How does a small protein hold on to a surface that mixes oily side chains with charges and exposed backbone? Nonpolar groups gain from being covered, while polar groups need a partner for the water they give up. That is the problem at our site, on a rhamnan synthesis F family protein from Brachyspira hyodysenteriae.

Here is the target, possibly one domain of the full protein: MKRLAVFAGYDKDNIIDDYVVYYIKELKKISDIIYVSDCNMSDNELKKINDYCIHIINGRHEEYDFGSYKRGYLYAKENNILQNYDYLILCNDSCYGPLFDLENIINKMNDYDFGGISISKDLKIANHNYITSFFIYINKNIFNKDFFNNFIYDIKKEEDKMDIIKKYEFGLSKLMLDNNIELKGLFNDNGEFNRPYFNPLALIEEGYPFLKKHVLEKKVTVPLNIDELTNIIKIIKKIITI

And here is our starting minibinder, 75 residues long: MSSDDLSAEDRKFVVAMMPRVIKKMIKALDEDPDIGEDDFEDFIAKVLGEDEFKSLDDSQINVLLLIFRIIKKLQ

Predicted starting complex, target first:
Amino acid sequence: MKRLAVFAGYDKDNIIDDYVVYYIKELKKISDIIYVSDCNMSDNELKKINDYCIHIINGRHEEYDFGSYKRGYLYAKENNILQNYDYLILCNDSCYGPLFDLENIINKMNDYDFGGISISKDLKIANHNYITSFFIYINKNIFNKDFFNNFIYDIKKEEDKMDIIKKYEFGLSKLMLDNNIELKGLFNDNGEFNRPYFNPLALIEEGYPFLKKHVLEKKVTVPLNIDELTNIIKIIKKIITI
Amino acid sequence: MSSDDLSAEDRKFVVAMMPRVIKKMIKALDEDPDIGEDDFEDFIAKVLGEDEFKSLDDSQINVLLLIFRIIKKLQ
């Protein structure tokens, strides 16, 4: 099984942080890597990850993660690299991890045509299932199709953040459903609302290999009591071993 | 709200400190597990540095002590 990952990176201060270096090192165990920044990383920062990547695309493009996915995919396609792989991974630095052995996790996805780590359902805007955009796993039978190439090629800068979610995060899964391709996710919401953000501790106990950074950045979940604070500290202890 | 609840101000402080300070506290306590509550002020001053420690109010210090106690309990 040969895999190519396009890793979307961004940092407002142009730093490749230790958690990103760790993630890329673990990702290298299961795939070749094209790193694509949406910022202006120095050569010294890029040296932290250069040995793990087959190619690096560095520079501010303002198209967020999907714009980086676009640039890595098109580079690989145009340079006859993509044809050598069975699977494409689209992933980014919006999370800490992997908290568990990534090879064991990816091997559970070996029969996917299109999927990812998390499958969720949006009832307000999309009204269909979607694969969350932080880790998408795509078979060559899909990434060689014209409809996939056209979707990626048409990614552009959007002025409204909600348009990014509608057009690209929801839209990629909608594209699959419209082409009769089953969406597969390793973890679902299990009847809850958006578990990676609102019940991450229970999800990690089930073997979920990532913690979304926004959980710690007060935008989504803040500990209400000592028990919740204790559980967050347990997760930080696990992240430190990364 | 029970005695185990965190105030809105304390929750805001925990989120602000969590990635940097809590990580340092856990690493330092792993390296010297004999550090106890009697050592807390000297310990937290070393983790933060004197200038940052002197900038904290009593409520913030109490939140860090709570975190210290949780880390010790988990050892």

Every structure and binding effect here comes from calculation, not experiment.

## Candidate 1

We begin with Leu66→His in the binder's fifth helix, and predicted binding is reduced. Leucine rests against target Ile226 and Leu229, a greasy patch that probably suits a polar ring less well. The variant cannot be placed reliably, so that remains an inference.

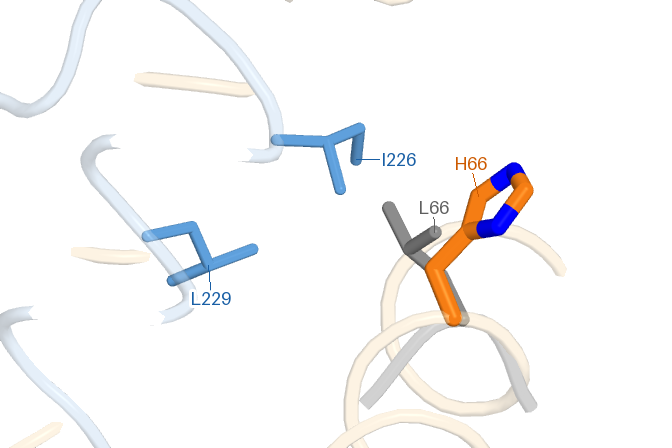
Leu66→His beside target Ile226 and Leu229, with the old side chain gray, the new one orange and target residues blue. These views use one predicted model apiece and draw its polar contacts as dashes; a bond that most other predictions lack is treated as absent in the text.

## Candidate 2

Asp4→Thr, Val15→Leu, Ile71→Phe and Leu74→Ile together are expected to reduce affinity. The original residues meet target Ile226, Val222, Ile233 (faintly) and Lys234, respectively. With no dependable model of the new complex, we cannot single out a cause.

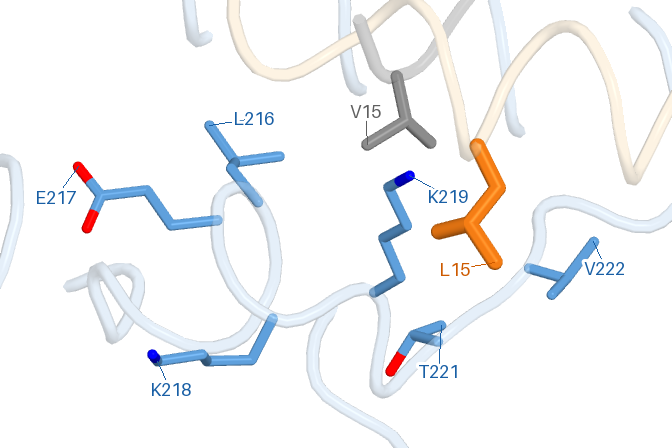
Val15→Leu with target residues including Leu216, Glu217 and Val222.

## Candidate 3

With Asp4→Arg, Ala8→Leu, Val15→Gly and Lys23→Ser, the design is expected to be a much stronger binder. Position 4 keeps its backbone hydrogen bond to target Ile226, and binder Leu8 grazes target Val220. Positions 15 and 23 give up their packing on target Val222 and Ile240.

Elsewhere, new hydrogen bonds join binder Ser3 to target Asp227 and binder Arg11 to the backbone of target Val220. Perhaps smaller side chains let the binder settle differently, or removing an acid near target Asp227 helps. The swaps share the credit, and all four enter the running best.

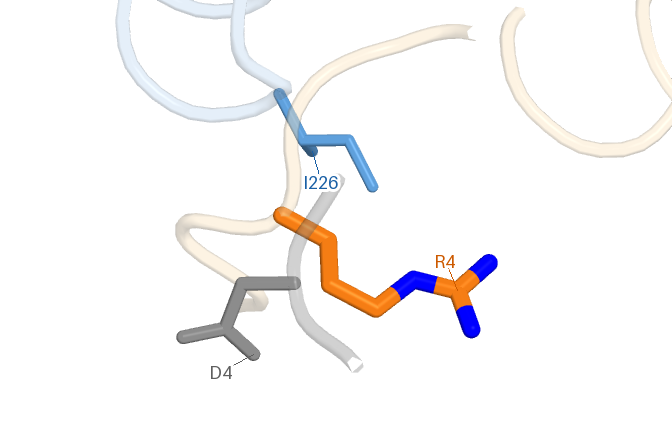
Asp4→Arg beside target Ile226.

## Candidate 4

Pro19→Gly, in a binder loop, is predicted to be very harmful. Proline lies against target Lys213; glycine instead makes a backbone hydrogen bond to target Tyr96. A more flexible loop may cost more than that bond repays.

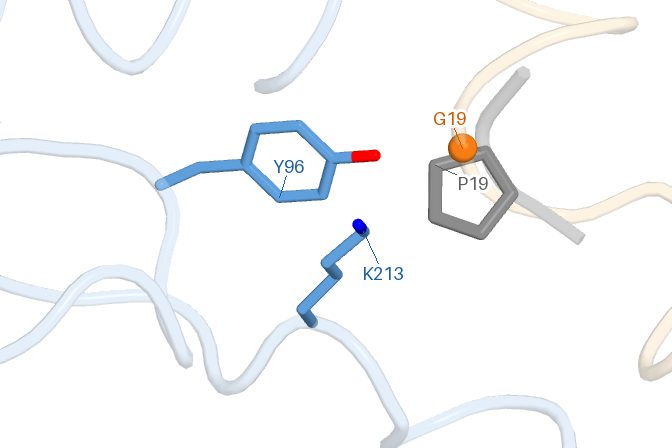
Pro19→Gly with target Tyr96 and Lys213.

## Candidate 5

Combining Arg4→Tyr, Arg11→Ile, Met18→Lys and Leu66→Tyr gives a candidate far inferior by the score. In the binder's first helix, Arg11 donates hydrogen bonds to the backbone of target Val220 and Val222. Isoleucine's side chain cannot, and it retains only packing on target Leu224. Binder positions 4 and 6 lose their backbone bonds too, and the new lysine approaches the like charge of target Lys12. Any of these could contribute.

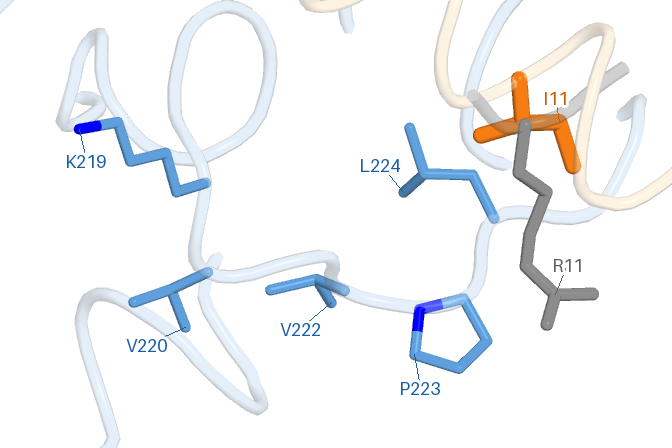
Arg11→Ile with target residues including Val220, Val222 and Leu224.

## Candidate 6

After Ser3→Ile, Arg11→Tyr, Ile22→Ala and Lys27→Arg, predicted binding is greatly reduced. No trustworthy arrangement emerges, but the replaced residues supply hydrogen bonds to target Asp227, Val220 and Val222 and a salt bridge to target Asp18. Disturbing these is a plausible cause.

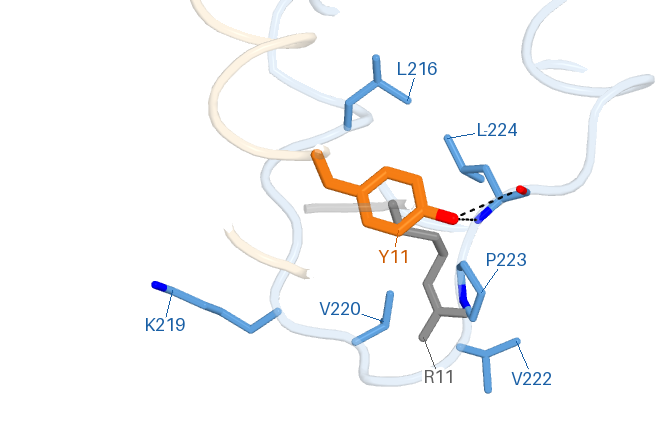
Arg11→Tyr with target residues including Val220, Val222 and Pro223.

## Candidate 7

Arg4→Met with Ile67→Leu is expected to reduce affinity sharply. Methionine preserves the backbone bond to target Ile226, and leucine finds target Leu229, so the local contacts explain little. The cost may lie elsewhere, as binder Leu6 and Arg11 lose some packing on the target's loop.

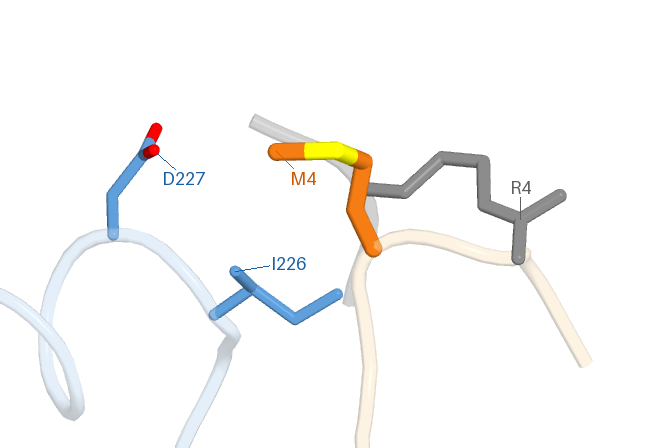
Arg4→Met beside target Ile226 and Asp227.

## Candidate 8

Ser3→Asn, in the binder's N-terminal loop, is predicted to be helpful. Serine hydrogen-bonds to target Asp227. Asparagine does so too, while also bonding to the backbone of target Ile226 and Asp227 and nestling against target Asn225. Its amide, with both a donor and an acceptor, seems well matched to this polar spot. The swap joins the running best.

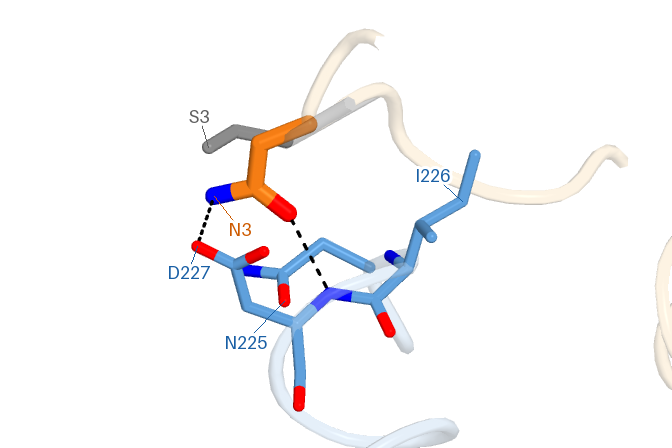
Ser3→Asn with target Asn225, Ile226 and Asp227.

## Candidate 9

Asn3→Glu and Asp30→Asn yield what is expected to be a much weaker binder. Glutamate hydrogen-bonds to target Asn225, but forfeits the bonds to the target's backbone and brings negative charge near target Asp227, a likely repulsion. Position 30 also loosens its contact with target Thr241.

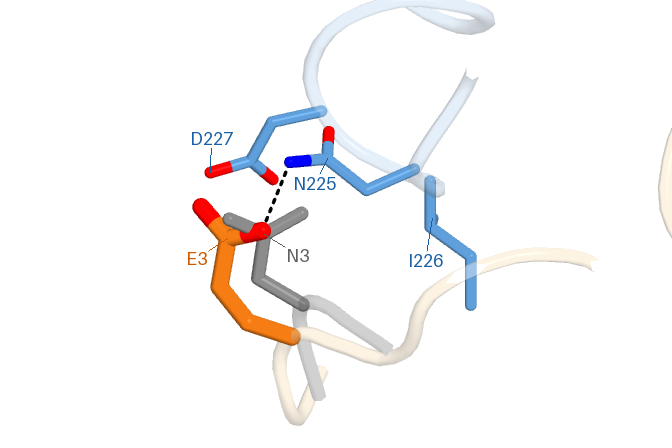
Asn3→Glu with target Asn225, Ile226 and Asp227.

## Candidate 10

Now take Arg4→Gln, Leu6→Met, Arg20→Leu and Leu74→Phe, a set predicted to be very harmful. The new geometry is uncertain, but leucine cannot replace the salt bridges from binder Arg20 to target Asp11 and Asp13. The packing of binder Leu6 on target Leu224, and of binder Leu74 on target Ile233 and Lys234, may suffer too.

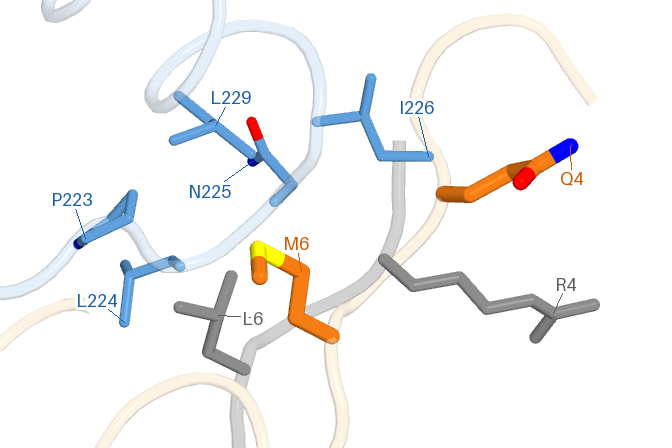
Leu6→Met and Arg4→Gln with target Pro223 through Ile226, and Leu229.

## Candidate 11

Pairing Val14→Ile with Pro19→Gly is inferior by the score. Isoleucine keeps valine's contact with target Leu216 and reaches target Leu229, while glycine again trades packing on target Lys213 for a bond to target Tyr96. Both candidates lacking the proline fare worse, suggesting that its stiffness matters.

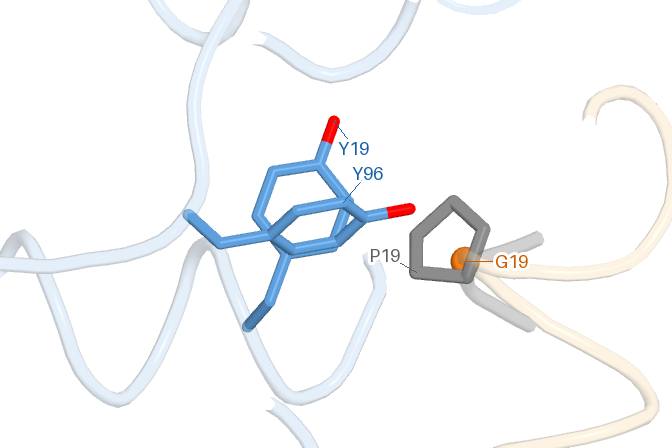
Pro19→Gly near target Tyr19 and Tyr96, with the old binder overlaid on the new pose.

## Candidate 12

Leu8→Phe plus Val14→Ala is expected to reduce affinity greatly. Phenylalanine makes fuller contact with target Val220, but alanine hardly reaches target Leu216, and binder Asn3 loses part of its network. Those losses may outweigh the ring's contribution.

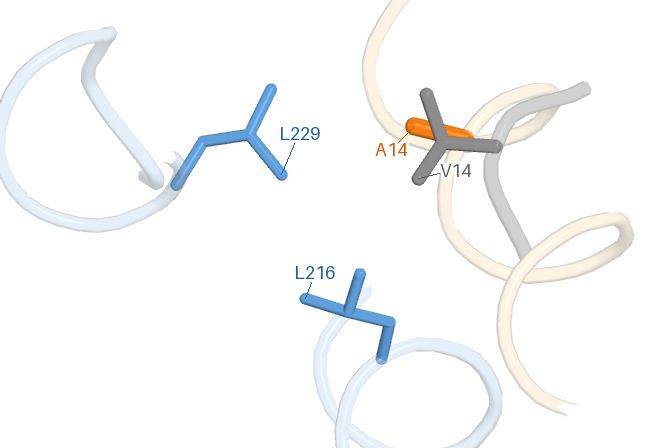
Val14→Ala with target Leu216 and Leu229.

## Candidate 13

With Asp5→Glu, Lys12→Pro, Asp30→Met and Ile67→Val, predicted binding is steeply reduced. Positions 30 and 67 still meet target Thr241 and Ile233, but the binder shifts, position 5 has no lasting partner, and binder Asn3 loses its bonds to the target's backbone. Proline may distort the first helix, though its effect is not isolated.

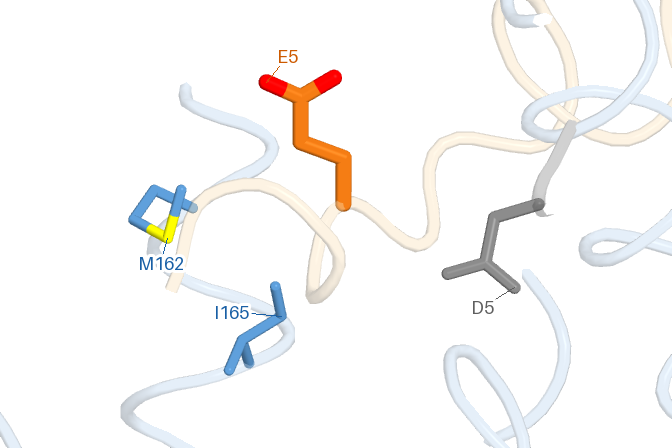
Asp5→Glu with target Met162 and Ile165, the old binder overlaid on the new pose.

## Candidate 14

Lys12→Met with Ile67→Asn is far inferior by the score. The original residues only brush target Val220 and Ile233, and the variant has no reliable placement, so contacts leave this unexplained. Asparagine might unsettle the fifth helix.

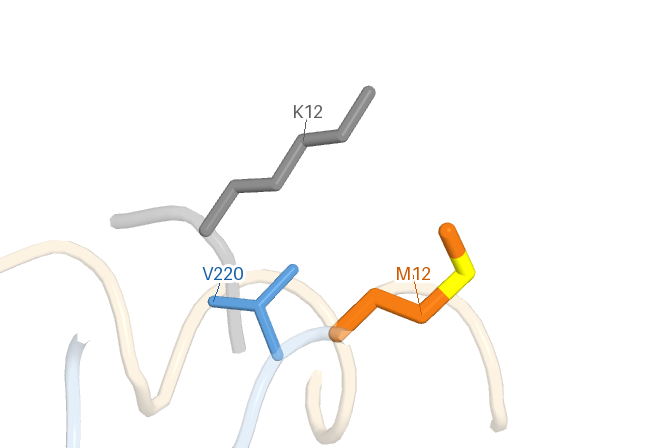
Lys12→Met near target Val220, with the variant overlaid on the earlier design's pose.

## Candidate 15

Ser2→Leu, Asn3→Glu, Met18→Ile and Ile26→Trp are jointly predicted to be very harmful. Tryptophan, in the second helix, still covers target Lys237 and Ile240, and position 18 keeps target Ile236 while losing target Leu216. But the hydrogen bonds at position 3 vanish, as does the backbone bond from binder Arg4 to target Ile226. A loosened N-terminal loop is a plausible explanation.

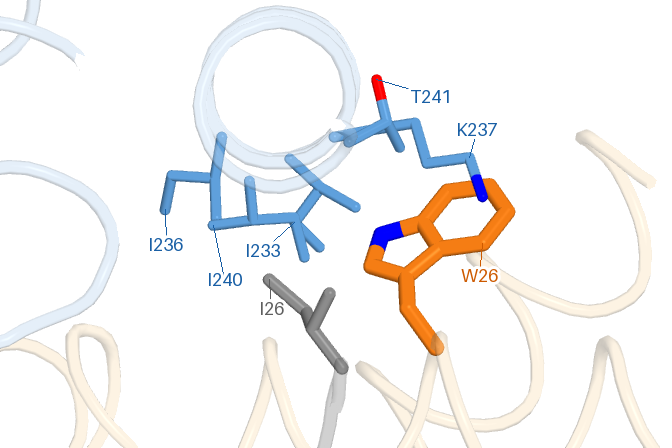
Ile26→Trp with target Ile233, Ile236, Lys237, Ile240 and Thr241.

## Candidate 16

Asp5→Leu together with Arg11→Gln is expected to enhance affinity. Leucine settles against target Asn225, which aspartate only skims. Glutamine replaces arginine's bonds to the backbone of target Val220 and Val222 with bonds to that of target Lys219 and Leu224, and leans on target Leu216. So position 11 may need hydrogen bonding more than charge, although we cannot separate the two swaps. Both are kept.

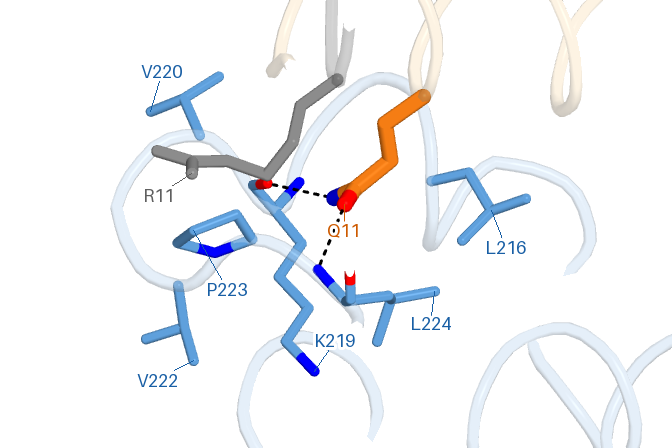
Arg11→Gln with target residues including Leu216, Lys219 and Leu224.

## What this target wants

Candidate 16 is the overall best and is expected to be a much stronger binder than the start. It carries Ser3→Asn, Asp4→Arg, Asp5→Leu, Ala8→Leu, Arg11→Gln, Val15→Gly and Lys23→Ser.

Its sequence is: MSNRLLSLEDQKFVGAMMPRVISKMIKALDEDPDIGEDDFEDFIAKVLGEDEFKSLDDSQINVLLLIFRIIKKLQ

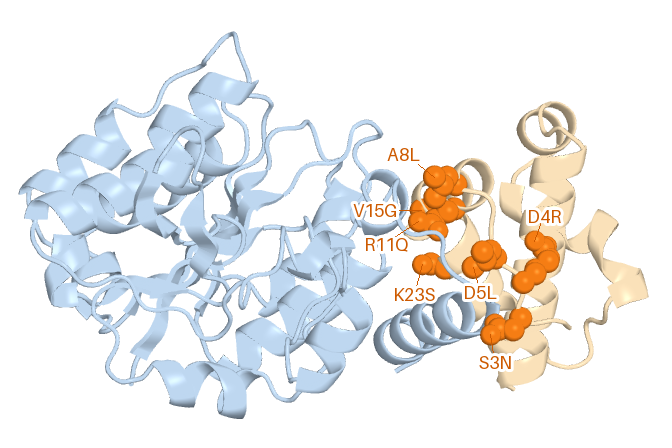
The final complex, with the target pale blue, the binder pale orange and side chains that differ from the start as orange spheres.

The predictions favor a binder that satisfies the target's exposed backbone. That means asparagine at binder position 3, main-chain bonds from positions 4 and 6 to target Ile226 and Leu224, and a flexible hydrogen-bond donor such as glutamine at 11.

Around these, the favored design covers the target's helical surface with nonpolar binder residues: Val14, Met18, Ile26, Leu66, Ile67, Ile70 and Leu74. It keeps proline at 19, and sets binder Arg20 against target Asp11, Asp13 and Asp17, and binder Lys27 against target Asp18.

Single swaps argue against glycine at binder position 19 and histidine at 66. Combined swaps argue, less directly, against an acid at 3, isoleucine or tyrosine at 11, proline at 12, alanine at 14 and loss of the positive charge at 20.